# Design review: a minibinder against an Erysiphe neolycopersici DRBM protein

The target was a DRBM domain-containing protein from Erysiphe neolycopersici, and the starting design was a 94-residue minibinder.

Target sequence: MAGKYQVLLRILCVARGWDRPEYEIVKGNCGFYVIVVVNGYSFTGEEAYELDYAKELAAQEAYNYFK

Starting design: SEEEEEEEEEEEEEEEIEAESIEEIIADARAAGFSERQIRYLIKLFRRVKKLDRKLERSKDPRERRRIRRELKKLFHELEKFLDRVFGSSSEGG

Here is the predicted structure of the unmutated complex.
């Protein structure tokens, strides 16, 4: 289920003509890290216990950087 | 004329690509629980952003480019506020 920042990031990428964001899941000690790649740049969100939330954190980093 | 035909053909191809991308955005929004009215508003904002982005790519005037970037920032800010209401709606506003 996509959250707010995943939607925002998708819209931003489409508007700029970039490929869709690519999410890579990395298992950490107490949860997950997600690395999202946007236009060749990598953004790592904070570790989160829930995968969906970890994805949202990574998307937030990317969106805030490019906005 | 032939120049007019070329421009129309190029425009149609971009619209088709945008339509496919818009359908994916709609599917994501519907899965996230957006209402039909909210989806229509999202599409309206997206198309305005895309239109300005295309103008920015074609503009060679630095002053016009700066104005367009400012407008794009405003539209993304509106998108953020809209999505805040949808995802975090515990609104008490009248």
């Amino acid at each position: 289920m996509a959250g707010k920042y995943q939607v925002l990031l998708r819209i931003l990428c489409v508007a700029r003509g970039w490929d869709r964001p690519e999410y890579e899941i990395v298992k950490g000690n107490c949860g997950f890290y997600v690395i999202v790649v946007v236009n060749g740049y990598s953004f790592t969100g904070e570790e989160a216990y829930e995968l969906d939330y970890a994805k949202e954190l990574a998307a937030q980093e990317a969106y805030n950087y490019f906005k | 004329s032939e120049e007019e035909e070329e421009e129309e053909e190029e425009e149609e191809e971009e619209e088709e690509i945008e339509a496919e991308s818009i359908e994916e955005i709609i599917a994501d929004a519907r899965a996230a629980g957006f209402s039909e009215r909210q989806i229509r508003y999202l599409i309206k904002l997206f198309r305005r952003v895309k239109k300005l982005d295309r103008k920015l790519e074609r503009s060679k005037d630095p002053r016009e480019r700066r104005r367009i970037r400012r407008e794009l920032k405003k539209l993304f800010h509106e998108l953020e506020k809209f999505l805040d209401r949808v995802f975090g709606s515990s609104s008490e506003g009248g």

The binder lay along the target helix running from Lys4 to Arg16. From the binder's second helix, Glu24 formed a salt bridge with target Arg10. From its third, Phe46, Val49 and Asp53 covered target Ile11, Val14 and Ala15. Its fourth helix, from Phe76 to Phe87, met the stretch from target Gly3 to Leu12 and reached Tyr63 on another helix.

Nothing here was measured: the complexes were computed, and effects on binding were judged from those models. Each variant made one swap in the working design, the best design up to that point.

## The rim and the fourth helix

The first variant changed binder Glu57 to Ala, on the third helix, where the glutamate had no consistent target contact. The predicted effect was neutral. Alanine made no lasting contact either, suggesting that the glutamate had contributed little, and the working design stayed as it was.

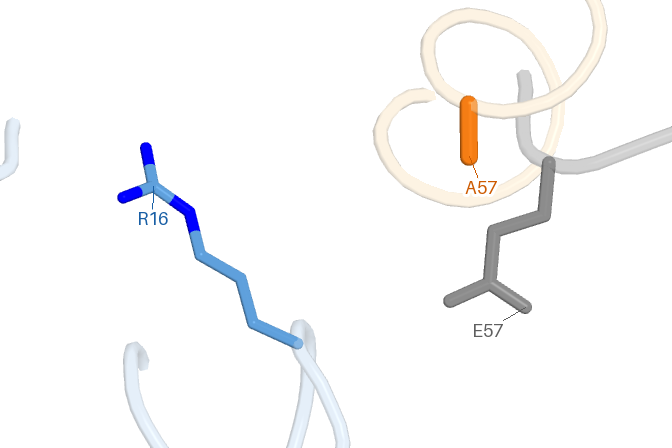
Glu57 to Ala near target Arg16, with the old side chain in gray, the new one in orange and target residues in blue. Each close-up shows one of several predicted models, with close polar atoms joined by dashes; the text follows the consensus of the predictions, so the two can differ.

Next came binder Phe87 to His, replacing a ring that rested against target Gly3 and Lys4. This variant was a poorer predicted binder and could not be placed reliably on the target. The smaller, more polar histidine was probably a worse cover for the exposed backbone of glycine and the hydrocarbon stem of lysine.

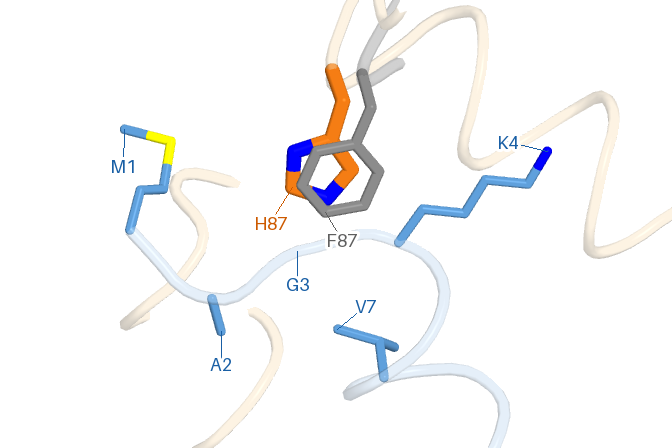
Phe87 to His, with target Met1, Ala2, Gly3, Lys4 and Val7.

Binder Glu80 touched target Leu8 and Tyr63 and hydrogen-bonded to the tyrosine. Changing Glu80 to Gln had a negative predicted effect. Glutamine stayed against Leu8 but lost Tyr63. The two side chains are nearly the same shape, so the difference likely lay in the charged carboxylate, a stronger acceptor for the tyrosine hydroxyl.

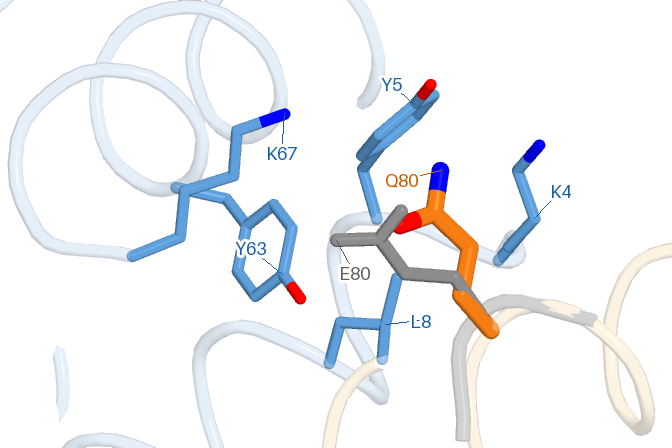
Glu80 to Gln, with target Lys4, Tyr5, Leu8, Tyr63 and Lys67.

## Around target Ile11

On the binder's third helix, Leu42 to Gly removed a side chain that only grazed target Ile11. The result was a poorer predicted binder with an uncertain pose. So light a contact hardly explained the loss, but glycine may have left a cavity and loosened the helix.

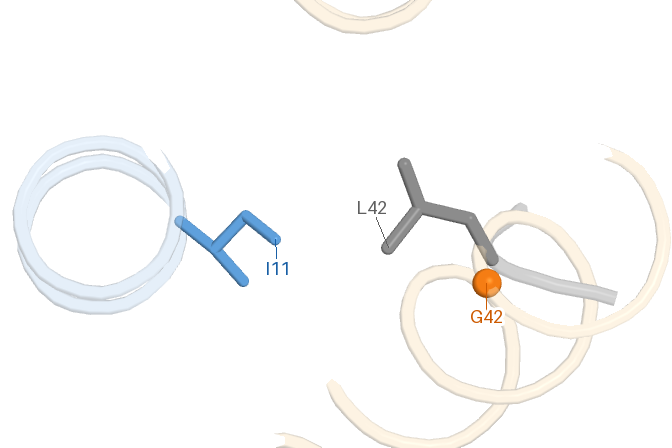
Leu42 to Gly beside target Ile11.

Binder Ile25, on the second helix, lightly touched target Arg10 and Ile11. With Ile25 to Val, predicted binding was essentially unchanged, and the swap was not adopted. Valine sat more closely against both residues, and salt bridges appeared from binder Asp28 to target Arg10 and from binder Asp53 to target Arg16. Meanwhile Asp53 lost its packing against target Ala15, as did binder Leu83 against target Lys4. The gains and losses apparently balanced.

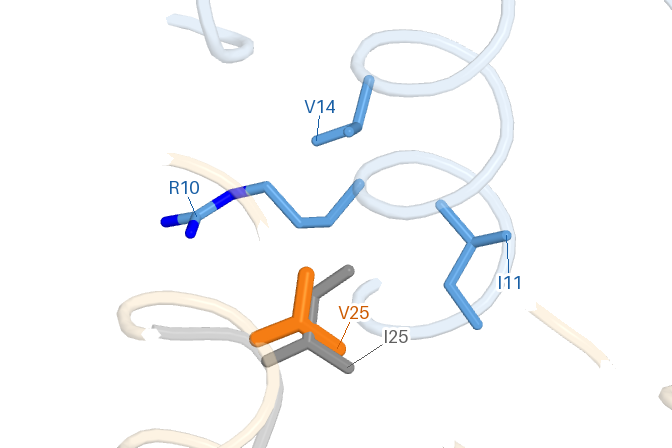
Ile25 to Val, with target Arg10, Ile11 and Val14.

Another variant at this position, Ile25 to Asn, put an amide in place of the hydrocarbon beside target Arg10 and Ile11. The predicted effect was negative, and no dependable pose emerged. Taken with valine, this suggested that the site tolerated a smaller side chain provided it stayed nonpolar.

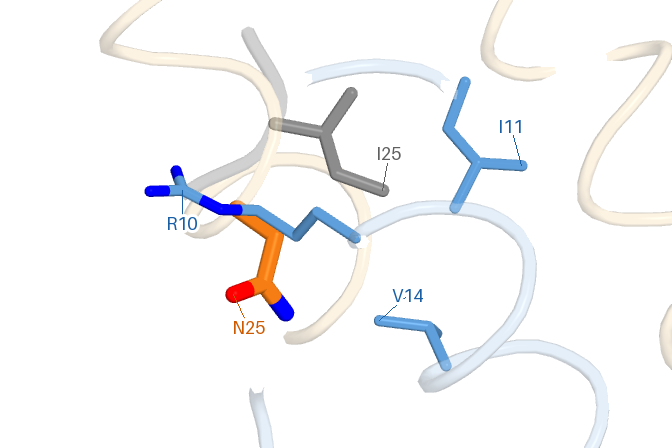
Ile25 to Asn, with target Arg10, Ile11 and Val14.

## Facing target Lys4, Leu8 and Tyr63

Binder Asp84 to Tyr replaced the acid that formed a salt bridge with target Lys4. It gave a poorer predicted binder whose placement was unresolved. Tyrosine could not supply the negative charge, and its bulk may also have fitted badly.

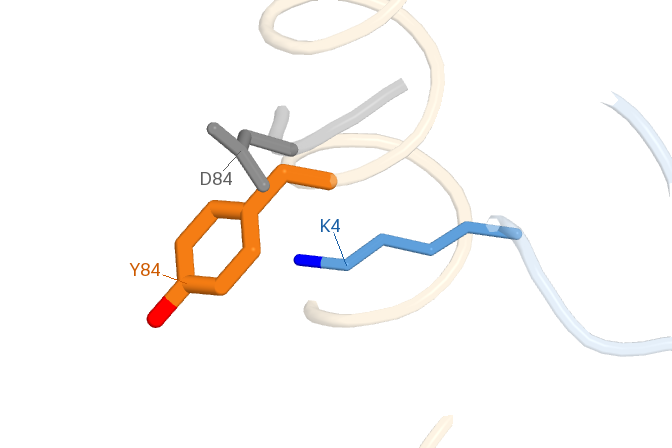
Asp84 to Tyr opposite target Lys4.

Binder Glu80 to Met returned to the residue that contacted target Leu8 and hydrogen-bonded to Tyr63. The predicted effect was negative, with no trustworthy pose to inspect. Methionine could plausibly have covered the leucine, but it is a poor partner for a hydroxyl.

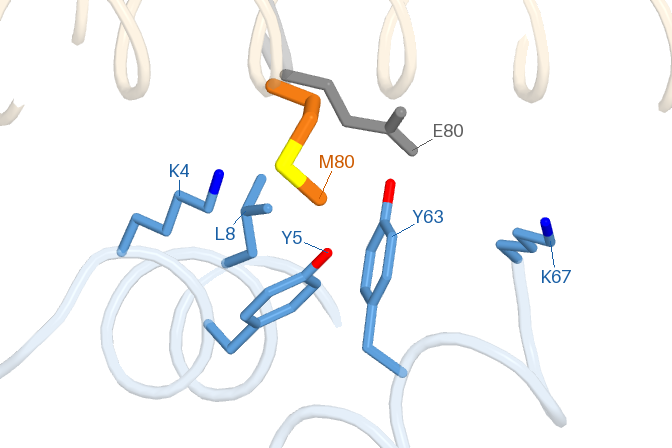
Glu80 to Met, with target Lys4, Tyr5, Leu8, Tyr63 and Lys67.

A helical turn away, binder Phe76 lay against target Leu12 and Tyr63. Swapping Phe76 to Asn produced a poorer predicted binder, and the models did not settle on a position for it. A short polar side chain probably left this hydrophobic patch uncovered.

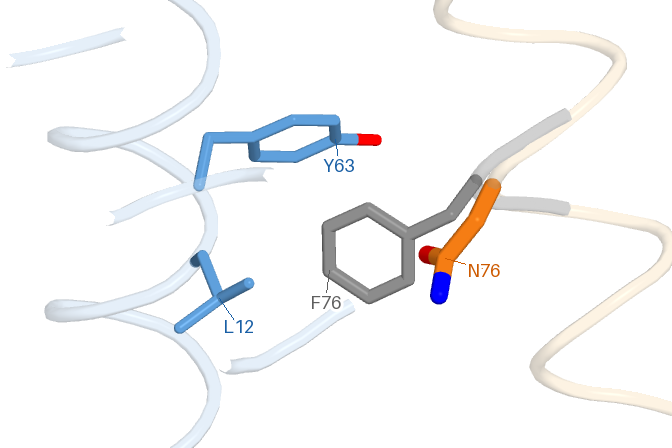
Phe76 to Asn, with the variant laid onto the earlier design's pose beside target Leu12 and Tyr63.

Binder Glu80 to Thr set a short, branched side chain where glutamate had reached target Leu8 and Tyr63. Here the predicted effect was negative. Threonine only brushed target Lys4, Leu8 and Tyr63, without the hydrogen bond. Together with glutamine and methionine, it suggested that this position needed both length and negative charge.

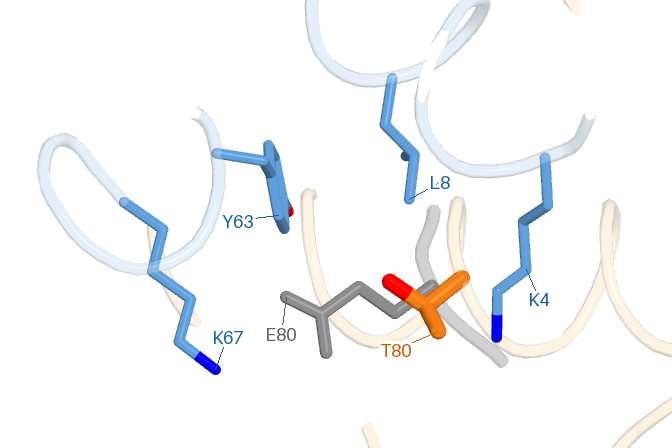
Glu80 to Thr, with target Lys4, Leu8, Tyr63 and Lys67.

## The target's N-terminus

The starting sequence was still the working design when binder Ala32 to Asp was tried, at a second-helix position in faint contact with target Ala2. The variant was a better predicted binder and became the working design. Aspartate hydrogen-bonded to the backbone of target Met1 and Ala2 and also lay against Met1. Backbone at the start of a chain often has free hydrogen-bond donors, which a carboxylate can likely satisfy where a methyl group cannot.

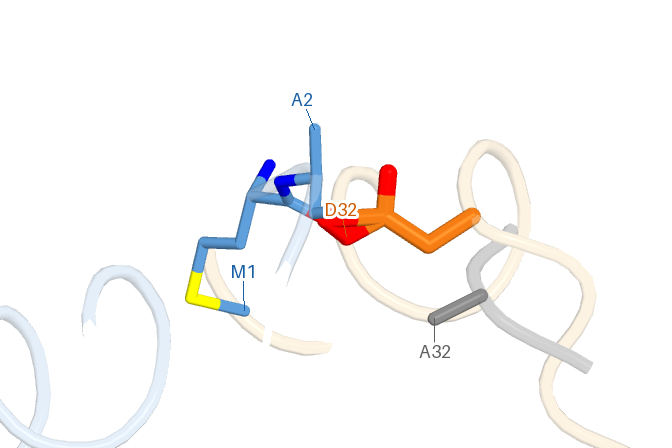
Ala32 to Asp, with target Met1 and Ala2.

## Around target Ala15 and Arg16

In the working design, binder Asp53 only skimmed target Ala15 and Arg16. The predicted effect of Asp53 to Trp was strongly positive, and the swap was carried forward alongside Asp32. Tryptophan packed against Arg16, although binder Asp28 and Asp32 no longer packed against target Met1. A broad indole ring can cover arginine's stem and attract its positive head group, which probably offered more than the short acid had.

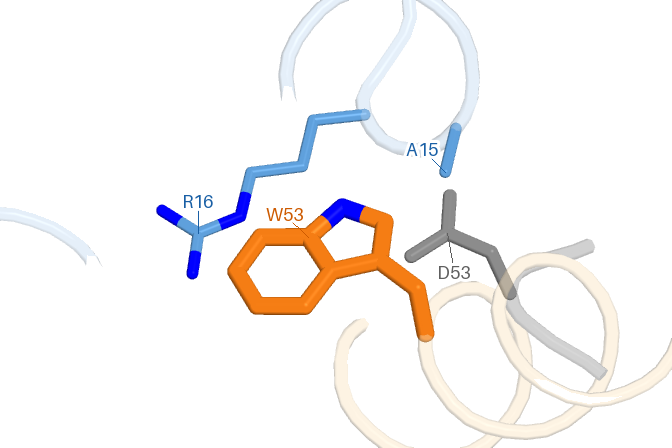
Asp53 to Trp, with target Ala15 and Arg16.

One turn along, binder Glu57 was now just within reach of target Arg16. Changing Glu57 to Arg made a poorer predicted binder. The new side chain held no persistent target contact. Since alanine had been tolerated in the starting design, repulsion from Arg16 seemed a likelier cause than loss of the acid.

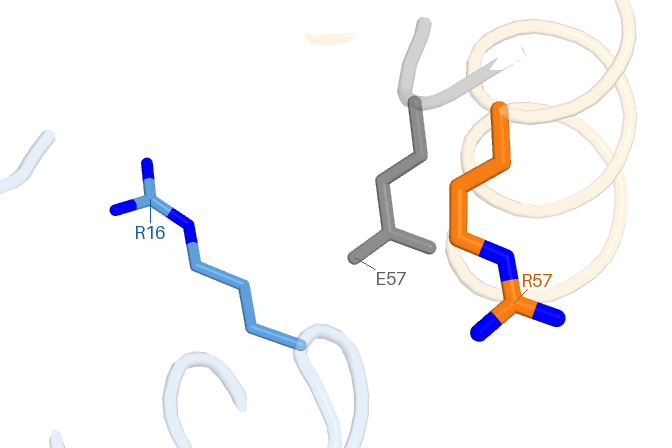
Glu57 to Arg near target Arg16.

Binder Lys50 rested on target Ala15, and for Lys50 to Ile the predicted effect was negative. Isoleucine kept that contact and binder Trp53 also reached Ala15. However, binder Ile25 lost target Val14, binder Leu42 lost target Ile11, and the salt bridge from binder Asp28 to target Arg20 disappeared. The branched side chain may have shifted the binder at the expense of these more distant contacts.

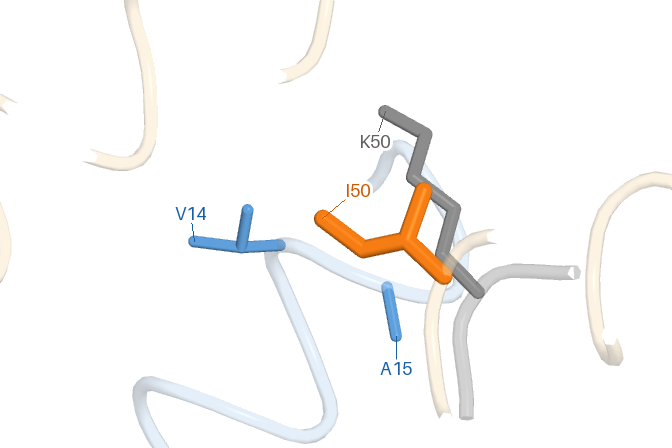
Lys50 to Ile, with target Val14 and Ala15.

## The binder loop near target Met1 and Val7

Binder Phe34, in the loop between the second and third helices, made marginal contact with target Val7. Phe34 to His yielded a much poorer predicted binder. Histidine only grazed target Met1. Binder Phe87 gained contact with Met1, but binder Ile25 lost target Val14, and binder Asp28 lost its salt bridges to target Arg10 and Arg20. The smaller, more polar ring perhaps failed to support the neighboring second helix.

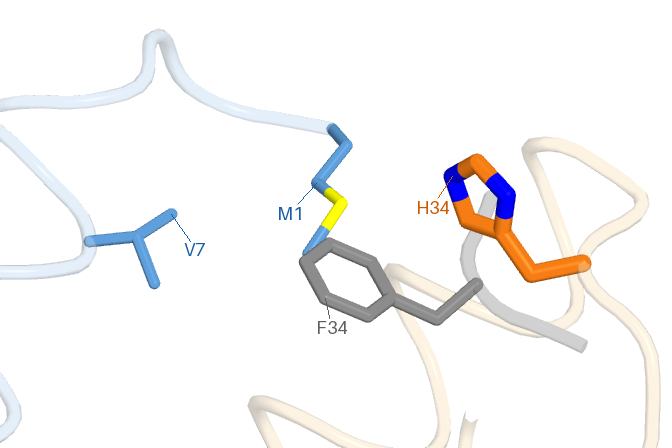
Phe34 to His, with target Met1 and Val7.

Binder Phe34 to Trp enlarged the same ring at the edge of target Val7. The predicted effect was positive, and the swap was kept. Tryptophan packed against target Met1, as did binder Asp28, while binder Asp32 gained a hydrogen bond to the Met1 backbone. Binder Ile25 closed onto target Arg10, though Asp28 gave up its bridge to target Arg20. Set against histidine, this suggested that a large, mostly nonpolar ring helped seat the target's N-terminus.

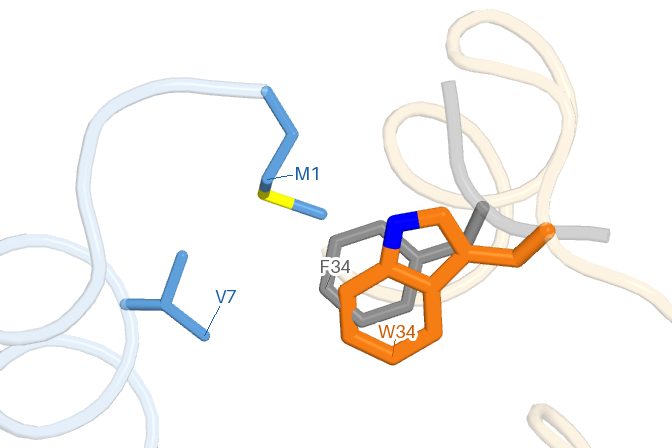
Phe34 to Trp, with target Met1 and Val7.

## The resulting interface

The best design combined Ala32 to Asp, Asp53 to Trp and Phe34 to Trp. It was a far better predicted binder than the starting design, with a confidently modelled interface.

Final design: SEEEEEEEEEEEEEEEIEAESIEEIIADARADGWSERQIRYLIKLFRRVKKLWRKLERSKDPRERRRIRRELKKLFHELEKFLDRVFGSSSEGG

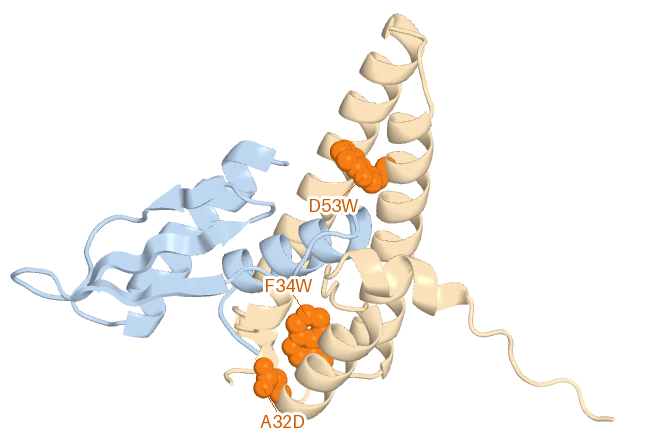
The final complex, with the target in pale blue, the binder in pale orange and the side chains that differ from the start as orange spheres.

## What this target wants

The predictions favored nonpolar cover along the target helix: binder Phe87 over Gly3 and Lys4, Phe76 over Leu12 and Tyr63, and Leu42 with Ile or Val at position 25 beside Ile11. Binder Phe46, Leu79 and Leu83 also covered this face, but were never varied. Tryptophan was favored at both ends, at binder position 53 against target Arg16 and position 34 against target Met1.

Acids were favored where they had specific partners. Binder Glu80 bonded to target Tyr63 and, in the final model, Lys67; Asp84 paired with target Lys4; and Asp32 met the target's N-terminal backbone. Binder Glu20, Glu24 and Asp28 paired with target Arg10 or Arg20, though their importance went untested.

The predictions argued against smaller polar residues at binder positions 25, 34, 76 and 87, and against removing the charge at 80 or 84. They also disfavored glycine at 42, isoleucine in place of Lys50, and arginine at 57, next to the target's own Arg16.